Nanobody substitutions at the surface of the Veg protein

The starting design was a 116-residue nanobody modelled against the strands of the Veg protein. Every structure and binding effect reported here was predicted, and none was measured.

Target: MATVQTLDKIRVSLERHIGKKILLKANKGRKQIITKEGILEKVYPSVFVIKLDDESNGYPRVSYSYSDLLTSNVKLQVFRDQDKLQIS

Starting design: EVQLQASGGGLVQAGGSLRLSCAASRSISSIRRTGWYRQAPGKQRELVASIFSSGSTLYPDSVKGRFAISRDNAENTVYLQMNSLKPEDTAVYYCNTLDVDFDDFWGQGTQVTVSS

Predicted complex (target, then binder):
């Protein structure tokens, strides 16, 4: 199906950026938006994992589905040496 | 809504130093990232430094160890200290901010010319 192929393209794109610095913008519900710094830590078949740079109690991890990126419930900007890349 | 003023460019001999400034019209505490980019004639624009609200920094290998980005929240200004300049650093330098809504704001460019 086209939707499954689209999610696979997002996953493959993210795999190339494991370990890189990211900025995360996520909808927490009730029109609350959060923006956090982190590292793209892992990419799994159905979810990806961000290790947050939260200094309060270590660096908690969050995970999101690839459909969260497709629907823009989560926006992710990946920072490489040469440019930035927004994945959504 | 954020206006950026980039300054500090000029002509310098190879091996020299320059400090670029990017002054913001509003408090930079709402800004998640400030970046410096450069573009030489006929080349693609490239990132040369980033500073995040946490204070974390990123540099490409071409400038690592020579360039340093810093932030002064009291003056709403981000600086790029450029040391050991080379002719290939010649470019127009632009600053850019990314706010909490992922909106990008760009300053006017400042010319840096490094003579051999």
């Amino acid at each position: 199906m086209a939707t499954v192929q689209t999610l696979d393209k997002i996953r493959v794109s993210l795999e190339r950026h494991i370990g890189k610095k990211i900025l995360l913008k996520a909808n927490k519900g009730r029109k609350q938006i959060i923006t956090k710094e982190g590292i793209l830590e892992k990419v799994y078949p159905s979810v990806f994992v961000i290790k947050l740079d939260d200094e309060s109690n270590g660096y908690p991890r969050v995970s999101y589905s690839y459909s969260d990126l497709l629907t823009s419930n989560v926006k992710l900007q990946v920072f490489r040496d040469q440019d930035k890349l927004q994945i959504s | 809504e954020v206006q950026l003023q980039a300054s500090g460019g000029g002509l310098v001999q190879a091996g020299g130093s320059l400090r670029l400034s990017c002054a913001a019209s509003r408090s930079i505490s709402s800004i998640r990232r400030t970046g410096w980019y450069r573009q030489a004639p006929g080349k693609q624009r490239e990132l040369v430094a980033s500073i995040f609200s946490s204070g974390s920094t990123l540099y490409p290998d071409s400038v690592k160890g020579r360039f340093a980005i810093s932030r002064d929240n009291a003056e709403n200004t981000v600086y790029l200290q450029m040391n050991s300049l080379k002719p290939e650093d010649t470019a127009v330098y632009y600053c850019n901010t990314l706010d909490v809504d992922f909106d990008d704001f760009w300053g006017q460019g400042t010319q840096v010319t490094v003579s051999s």

Residues are numbered sequentially along each chain, not by an antibody scheme. The binder's Phe52 in CDR2 and Phe102 in CDR3 lay on either side of the target's Leu23. CDR2 hydrogen-bonded to the target's Glu37, and the CDR3 backbone to its Lys25 and Thr35. CDR1 touched the target's Thr35 and Phe79, while the framework met its loop at Asp81 and Gln82. Each round altered the incumbent, the best binder so far, and was compared with it.

Round 1. Phenylalanine went in place of Ser54, valine in place of Leu98 and proline in place of Phe102. Ser54 had hydrogen-bonded to the target's Glu37, Leu98 had touched its Gln77, and Phe102 had lain across its Leu23, Leu24, Lys25, Lys75 and Gln77. The predicted affinity conferred by the set trailed the incumbent's. No reliable pose emerged, perhaps because a hydroxyl and a broadly packed ring disappeared together.

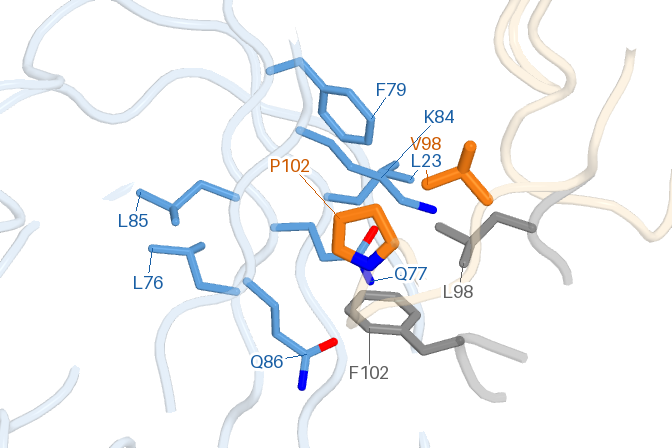
Proline at 102 and valine at 98, overlaid on the earlier pose near the target's Leu23, Gln77 and Phe79, with old side chains gray, new ones orange and target residues blue. In every panel, a dashed line is a polar contact in that particular model; only those that persist from model to model count as bonds in the text.

Round 2. Alanine replaced Arg32, which had rested on the target's Thr35, and glutamine replaced Leu98, beside the target's Gln77. Our model suggested that the pair hindered recognition of the target. The binder could not be placed confidently, and either substitution may have cost it nonpolar contact.

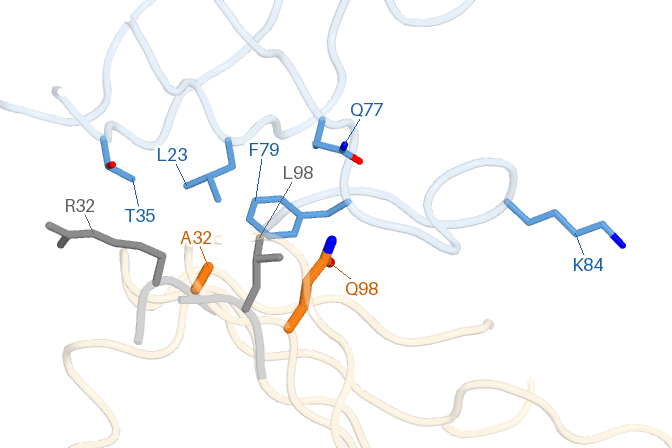
Alanine at 32 and glutamine at 98, with the target's Leu23, Thr35 and Gln77.

Round 3. Proline went in place of Arg33, aspartate in place of Ser54 and isoleucine in place of Leu98, whose respective target partners had been Phe79, Glu37 and Gln77. All told, the variant was predicted to bind more weakly. Its pose was uncertain. Aspartate could have repelled the target's Glu37, and proline could have distorted CDR1.

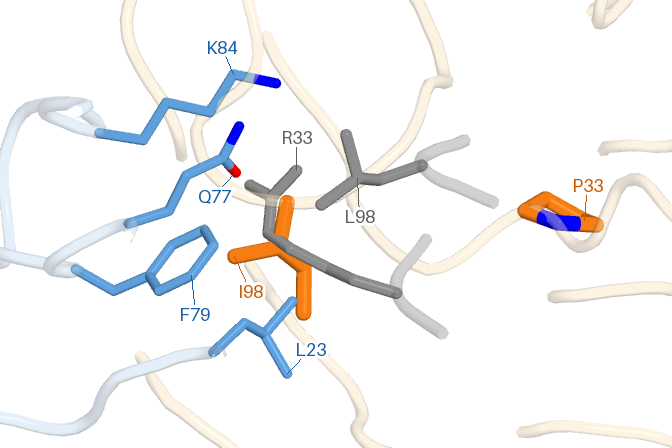
Isoleucine at 98 and proline at 33, overlaid near the target's Gln77, Phe79 and Lys84.

Round 4. Serine replaced Arg32, asparagine Phe52, and arginine Ser54. Arg32 had touched the target's Thr35, Phe52 its Lys21, Leu23, Glu37 and Phe79, and Ser54 its Glu37. It seemed from the model that these substitutions left affinity lower. No dependable pose was found, possibly because a small amide could not cover the surface the ring had.

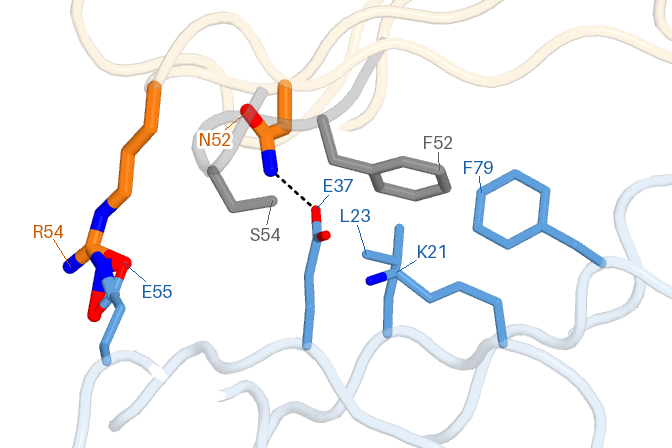
Asparagine at 52 and arginine at 54, with the target's Lys21, Leu23, Glu37 and Phe79.

Round 5. Proline went in place of Asp101, whose backbone had bonded to the target's Lys25, and phenylalanine in place of Asp104, which had formed a salt bridge with the target's Lys84. In terms of predicted binding, the pair made the binder inferior to the incumbent. The pose was unresolved. Proline lacks a backbone hydrogen to donate and phenylalanine has no charge, so both interactions may have suffered.

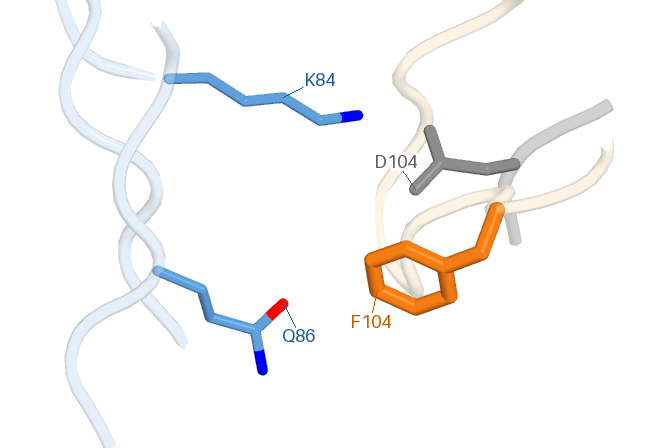
Phenylalanine at 104, overlaid near the target's Lys84 and Gln86.

Round 6. Alanine replaced Ser53, which had bonded to the target's Glu37 through backbone and hydroxyl, and glutamate replaced Asp104, the partner of the target's Lys84. Judged against the incumbent, the variant's modelled hold was firmer, and it was carried forward. Ala53 kept the backbone bond and Glu104 the salt bridge. The hydroxyl appeared dispensable, and the longer acid may have reached the lysine more easily, but neither substitution was tested alone.

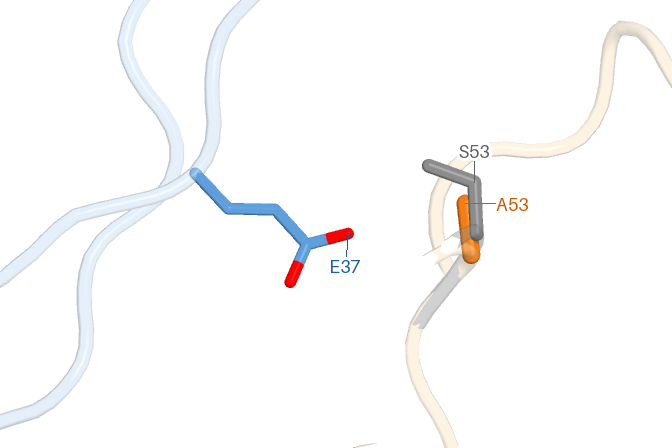
Alanine at 53, with the target's Glu37.

Round 7. Serine went in place of Arg32, isoleucine in place of Ala53 and glycine in place of Tyr59. Arg32 had by now added a salt bridge with the target's Glu37, Ala53 had bonded to that same residue, and Tyr59 had grazed the target's Asp81. The computed affinity trailed the incumbent's. Ser32 touched the target's Leu23 instead of Thr35 and Glu37, Ile53 added packing on Glu37, and the binder's Pro60 left the target's Asp81. New links from the binder's Ser56 and Asp101 to the target's Lys21 and Lys25 apparently did not compensate.

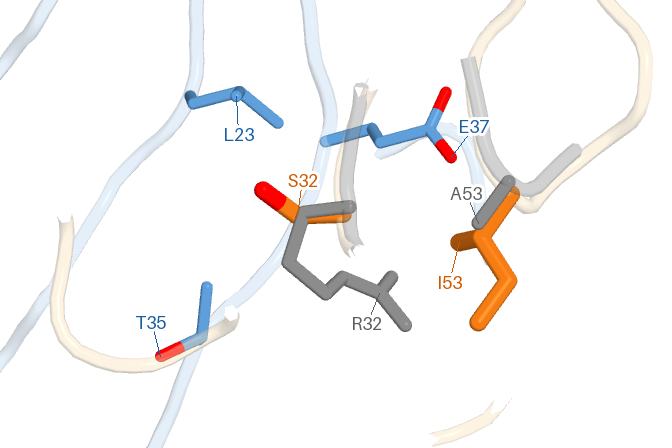
Serine at 32 and isoleucine at 53, with the target's Leu23, Thr35 and Glu37.

Round 8. Glycine replaced Ala53, whose backbone had bonded to the target's Glu37. Our model suggested that this hindered recognition. That bond survived, but the binder's Val100 and Asp101 lost their backbone bonds to the target's Thr35 and Lys25, with Asp101 forming a salt bridge to Lys25 instead. A more flexible CDR2 may have let the binder shift.

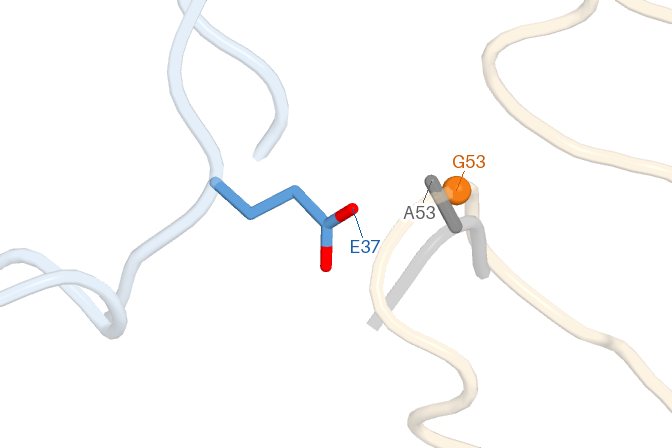
Glycine at 53, with the target's Glu37.

Round 9. Lysine went in place of Arg32, which had contacted the target's Thr35 and Glu37. All told, the variant was predicted to bind about the same, and the incumbent stayed. Lys32 packed against the target's Leu23 and Thr35 and bonded to the Thr35 backbone, plausibly offsetting the lost salt bridge.

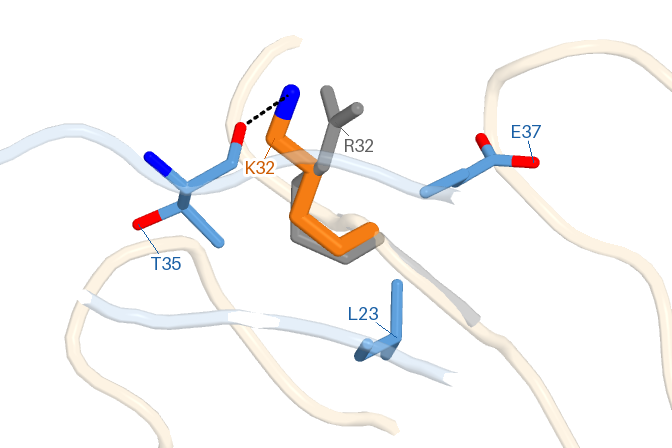
Lysine at 32, with the target's Leu23, Thr35 and Glu37.

Round 10. Histidine replaced the same Arg32, beside the target's Thr35 and Glu37. It seemed that this left predicted affinity lower. His32 kept only the Thr35 contact, and CDR3 traded its backbone bonds for a salt bridge as in round 8. A shorter, largely neutral side chain probably suited this site less than a long cation.

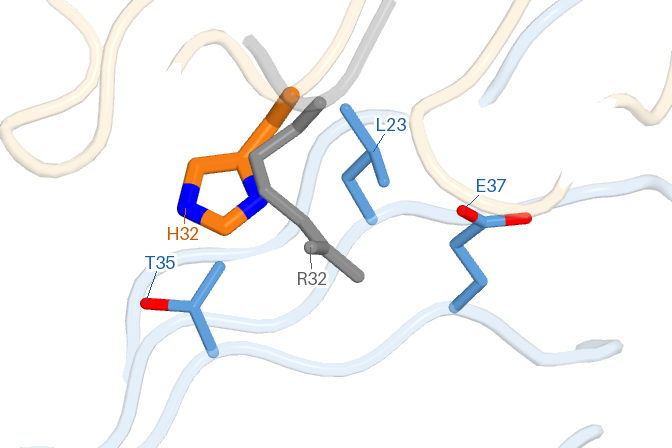
Histidine at 32, with the target's Leu23, Thr35 and Glu37.

Round 11. Arginine went in place of Ser54, bonded to the target's Glu37, and asparagine in place of Ser56, which had only brushed the target's Lys21 and Glu37. In terms of predicted binding, the pair made the binder far inferior. No credible pose remained. Although its charge complemented the glutamate, arginine may have been too large for the serine's position.

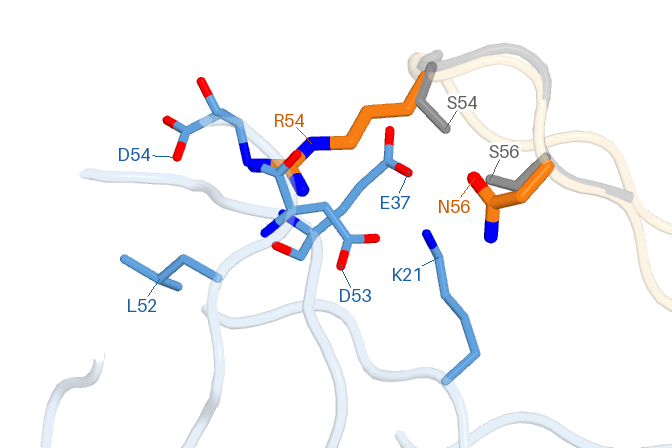
Arginine at 54 and asparagine at 56, overlaid near the target's Lys21 and Glu37.

Round 12. Arginine replaced Ser54, glutamine Asp101, and leucine Phe102. These had met, respectively, the target's Glu37, its Lys25, and its surface around Leu23 and Gln77. Against the incumbent, the modelled hold was far looser. The binder found no settled position. Leucine may have covered too little surface, but Arg54 was an equally plausible cause.

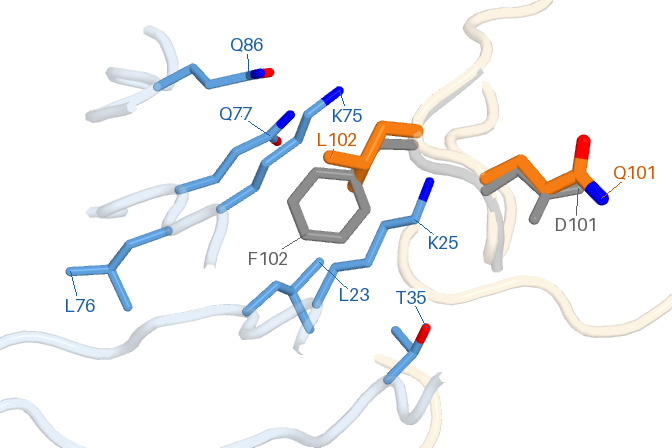
Leucine at 102 and glutamine at 101, overlaid near the target's Leu23, Lys25 and Gln77.

Round 13. Leucine went in place of Arg33, tryptophan in place of Phe52 and phenylalanine in place of Leu98. Arg33 and Phe52 had shared the target's Leu23 and Phe79, and Leu98 had touched its Gln77. The predicted affinity fell far short of the incumbent's. The pose was unreliable, and two enlarged side chains may have crowded the interface.

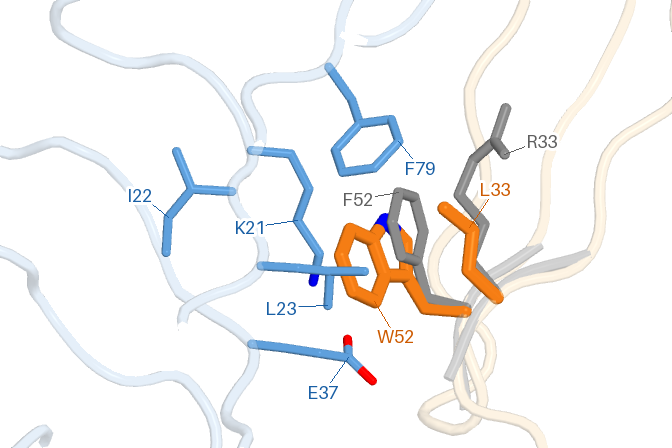
Tryptophan at 52 and leucine at 33, overlaid near the target's Leu23, Glu37 and Phe79.

Round 14. Arginine replaced Val100, whose backbone had bonded to the target's Thr35. Our model suggested that this severely hindered recognition. No convincing pose survived. A backbone contact alone did not explain such sensitivity, though added bulk or charge might have unsettled CDR3.

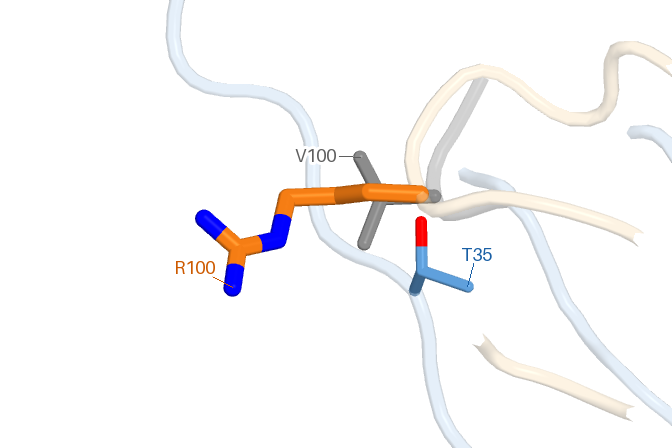
Arginine at 100, overlaid near the target's Thr35.

Round 15. Histidine went in place of Phe52, which had packed against the target's Lys21, Leu23, Glu37 and Phe79. All told, the variant was predicted to bind far more weakly. It could not be confidently positioned. As a lone substitution, it implied that a smaller, polar ring served this greasy patch poorly.

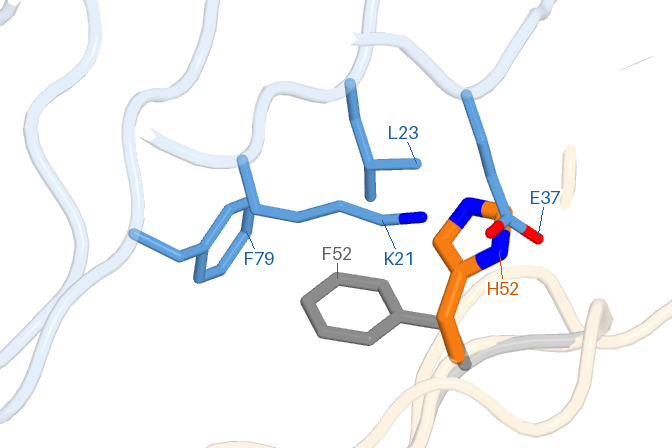
Histidine at 52, overlaid near the target's Lys21, Leu23, Glu37 and Phe79.

Round 16. Leucine replaced Asp101, bonded through its backbone to the target's Lys25, and lysine replaced Phe102, whose target neighbours had included Leu23, Lys25 and Lys75. It seemed that the pair left computed affinity much lower. No trustworthy pose appeared. Losing an acid and adding a cation near those lysines was probably unfavorable, as was losing the ring.

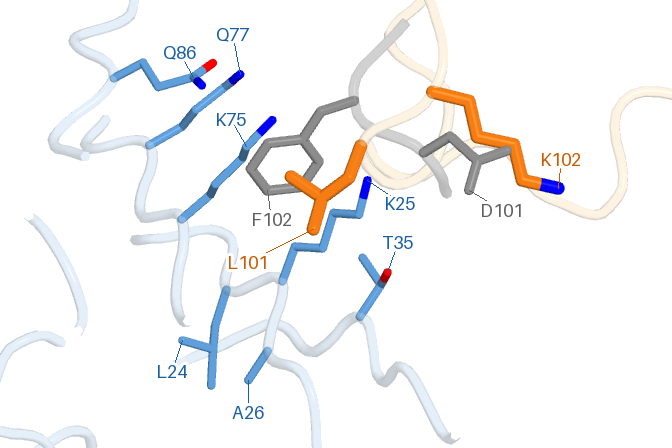
Lysine at 102 and leucine at 101, overlaid near the target's Lys25, Lys75 and Gln77.

Round 17. Serine went in place of Ile28, lysine in place of Arg32 and isoleucine in place of Leu98. Ile28 had made no lasting contact, Arg32 had met the target's Thr35 and Glu37, and Leu98 its Gln77. In terms of predicted binding, the set made the binder superior, and it became the incumbent. Ser28 stayed clear of the target, Lys32 packed on the target's Leu23 and Thr35, and Ile98 reached its Phe79 as well as Gln77. Since Lys32 alone had been neutral, that extra packing was a plausible but unisolated cause.

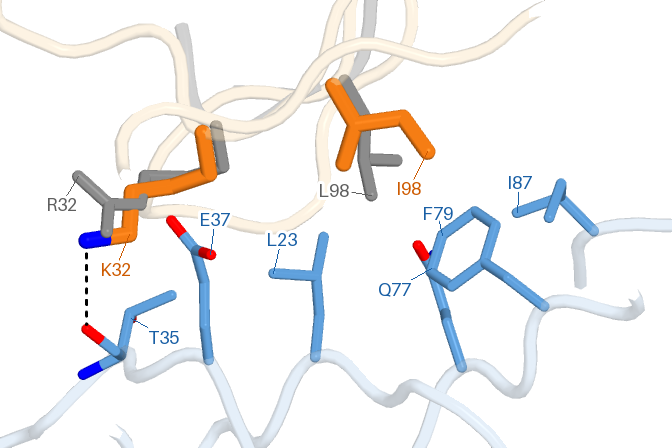
Lysine at 32 and isoleucine at 98, with the target's Leu23, Thr35, Gln77 and Phe79.

Round 18. Aspartate replaced Ser54, bonded to the target's Glu37, and methionine replaced Phe102, which had spanned the target's Leu23, Leu24, Lys25, Thr35, Lys75 and Gln77. Judged against the incumbent, the predicted hold was far looser. The pose was indeterminate. Repulsion between acids, loss of the flat ring, or both could have been responsible.

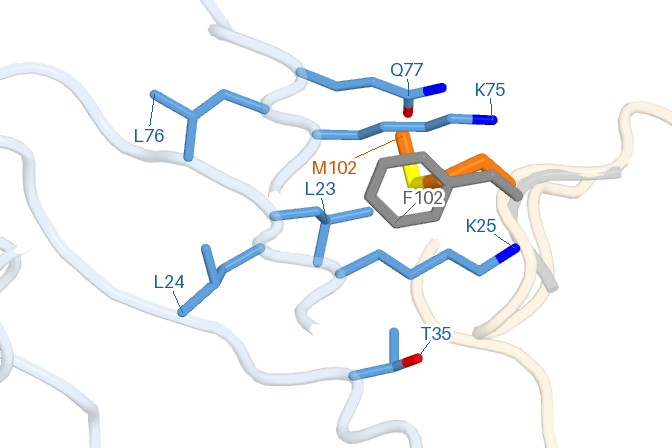
Methionine at 102, overlaid near the target's Leu23, Lys25, Thr35 and Gln77.

Round 19. Phenylalanine went in place of Arg33, which had rested on the target's Phe79. The predicted affinity conferred by this substitution far exceeded the incumbent's, and it was kept. Phe33 packed against the target's Phe79 and Lys84. The binder's Tyr37 and Asn96 gained hydrogen bonds to that lysine and its Leu47 reached the target's Asp83, although Ile98 lost contact with Phe79. The ring probably suited its aromatic neighbour, and removing a positive charge may have let the target's Lys84 settle against the binder.

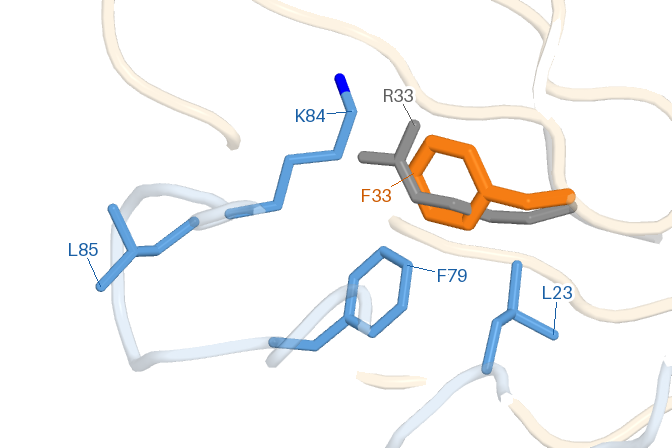
Phenylalanine at 33, with the target's Leu23, Phe79 and Lys84.

The round 19 design was the best overall, with a confidently modelled interface and predicted binding far better than the start's. It carried Ser28, Lys32, Phe33, Ala53, Ile98 and Glu104.

Final design: EVQLQASGGGLVQAGGSLRLSCAASRSSSSIKFTGWYRQAPGKQRELVASIFASGSTLYPDSVKGRFAISRDNAENTVYLQMNSLKPEDTAVYYCNTIDVDFDEFWGQGTQVTVSS

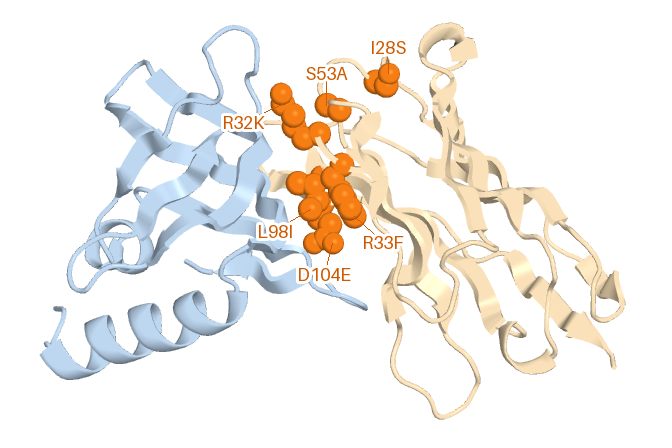
The final complex, with the target pale blue, the binder pale orange and side chains that differ from the start as orange spheres.

The predictions favored covering the target's Leu23, Gln77 and Phe79 with phenylalanines at binder positions 33, 52 and 102 and an aliphatic residue at 98. Lone substitutions supported 33 and 52, whereas 102 only ever changed alongside other positions. Around the target's Lys84, they favored an acid at 104, hydrogen-bonding partners at 37 and 96, and an uncharged ring at 33. Near its Glu37 and Thr35, they favored alanine at 53, serine at 54 and a long cation at 32, with Val100 and Asp101 keeping CDR3's backbone bonds to the target's Thr35 and Lys25.

The models argued against histidine at 32 or 52, glycine at 53 and arginine at 100. Bulky or acidic residues at 54 and prolines in the contacting loops also fared poorly, though only in combinations.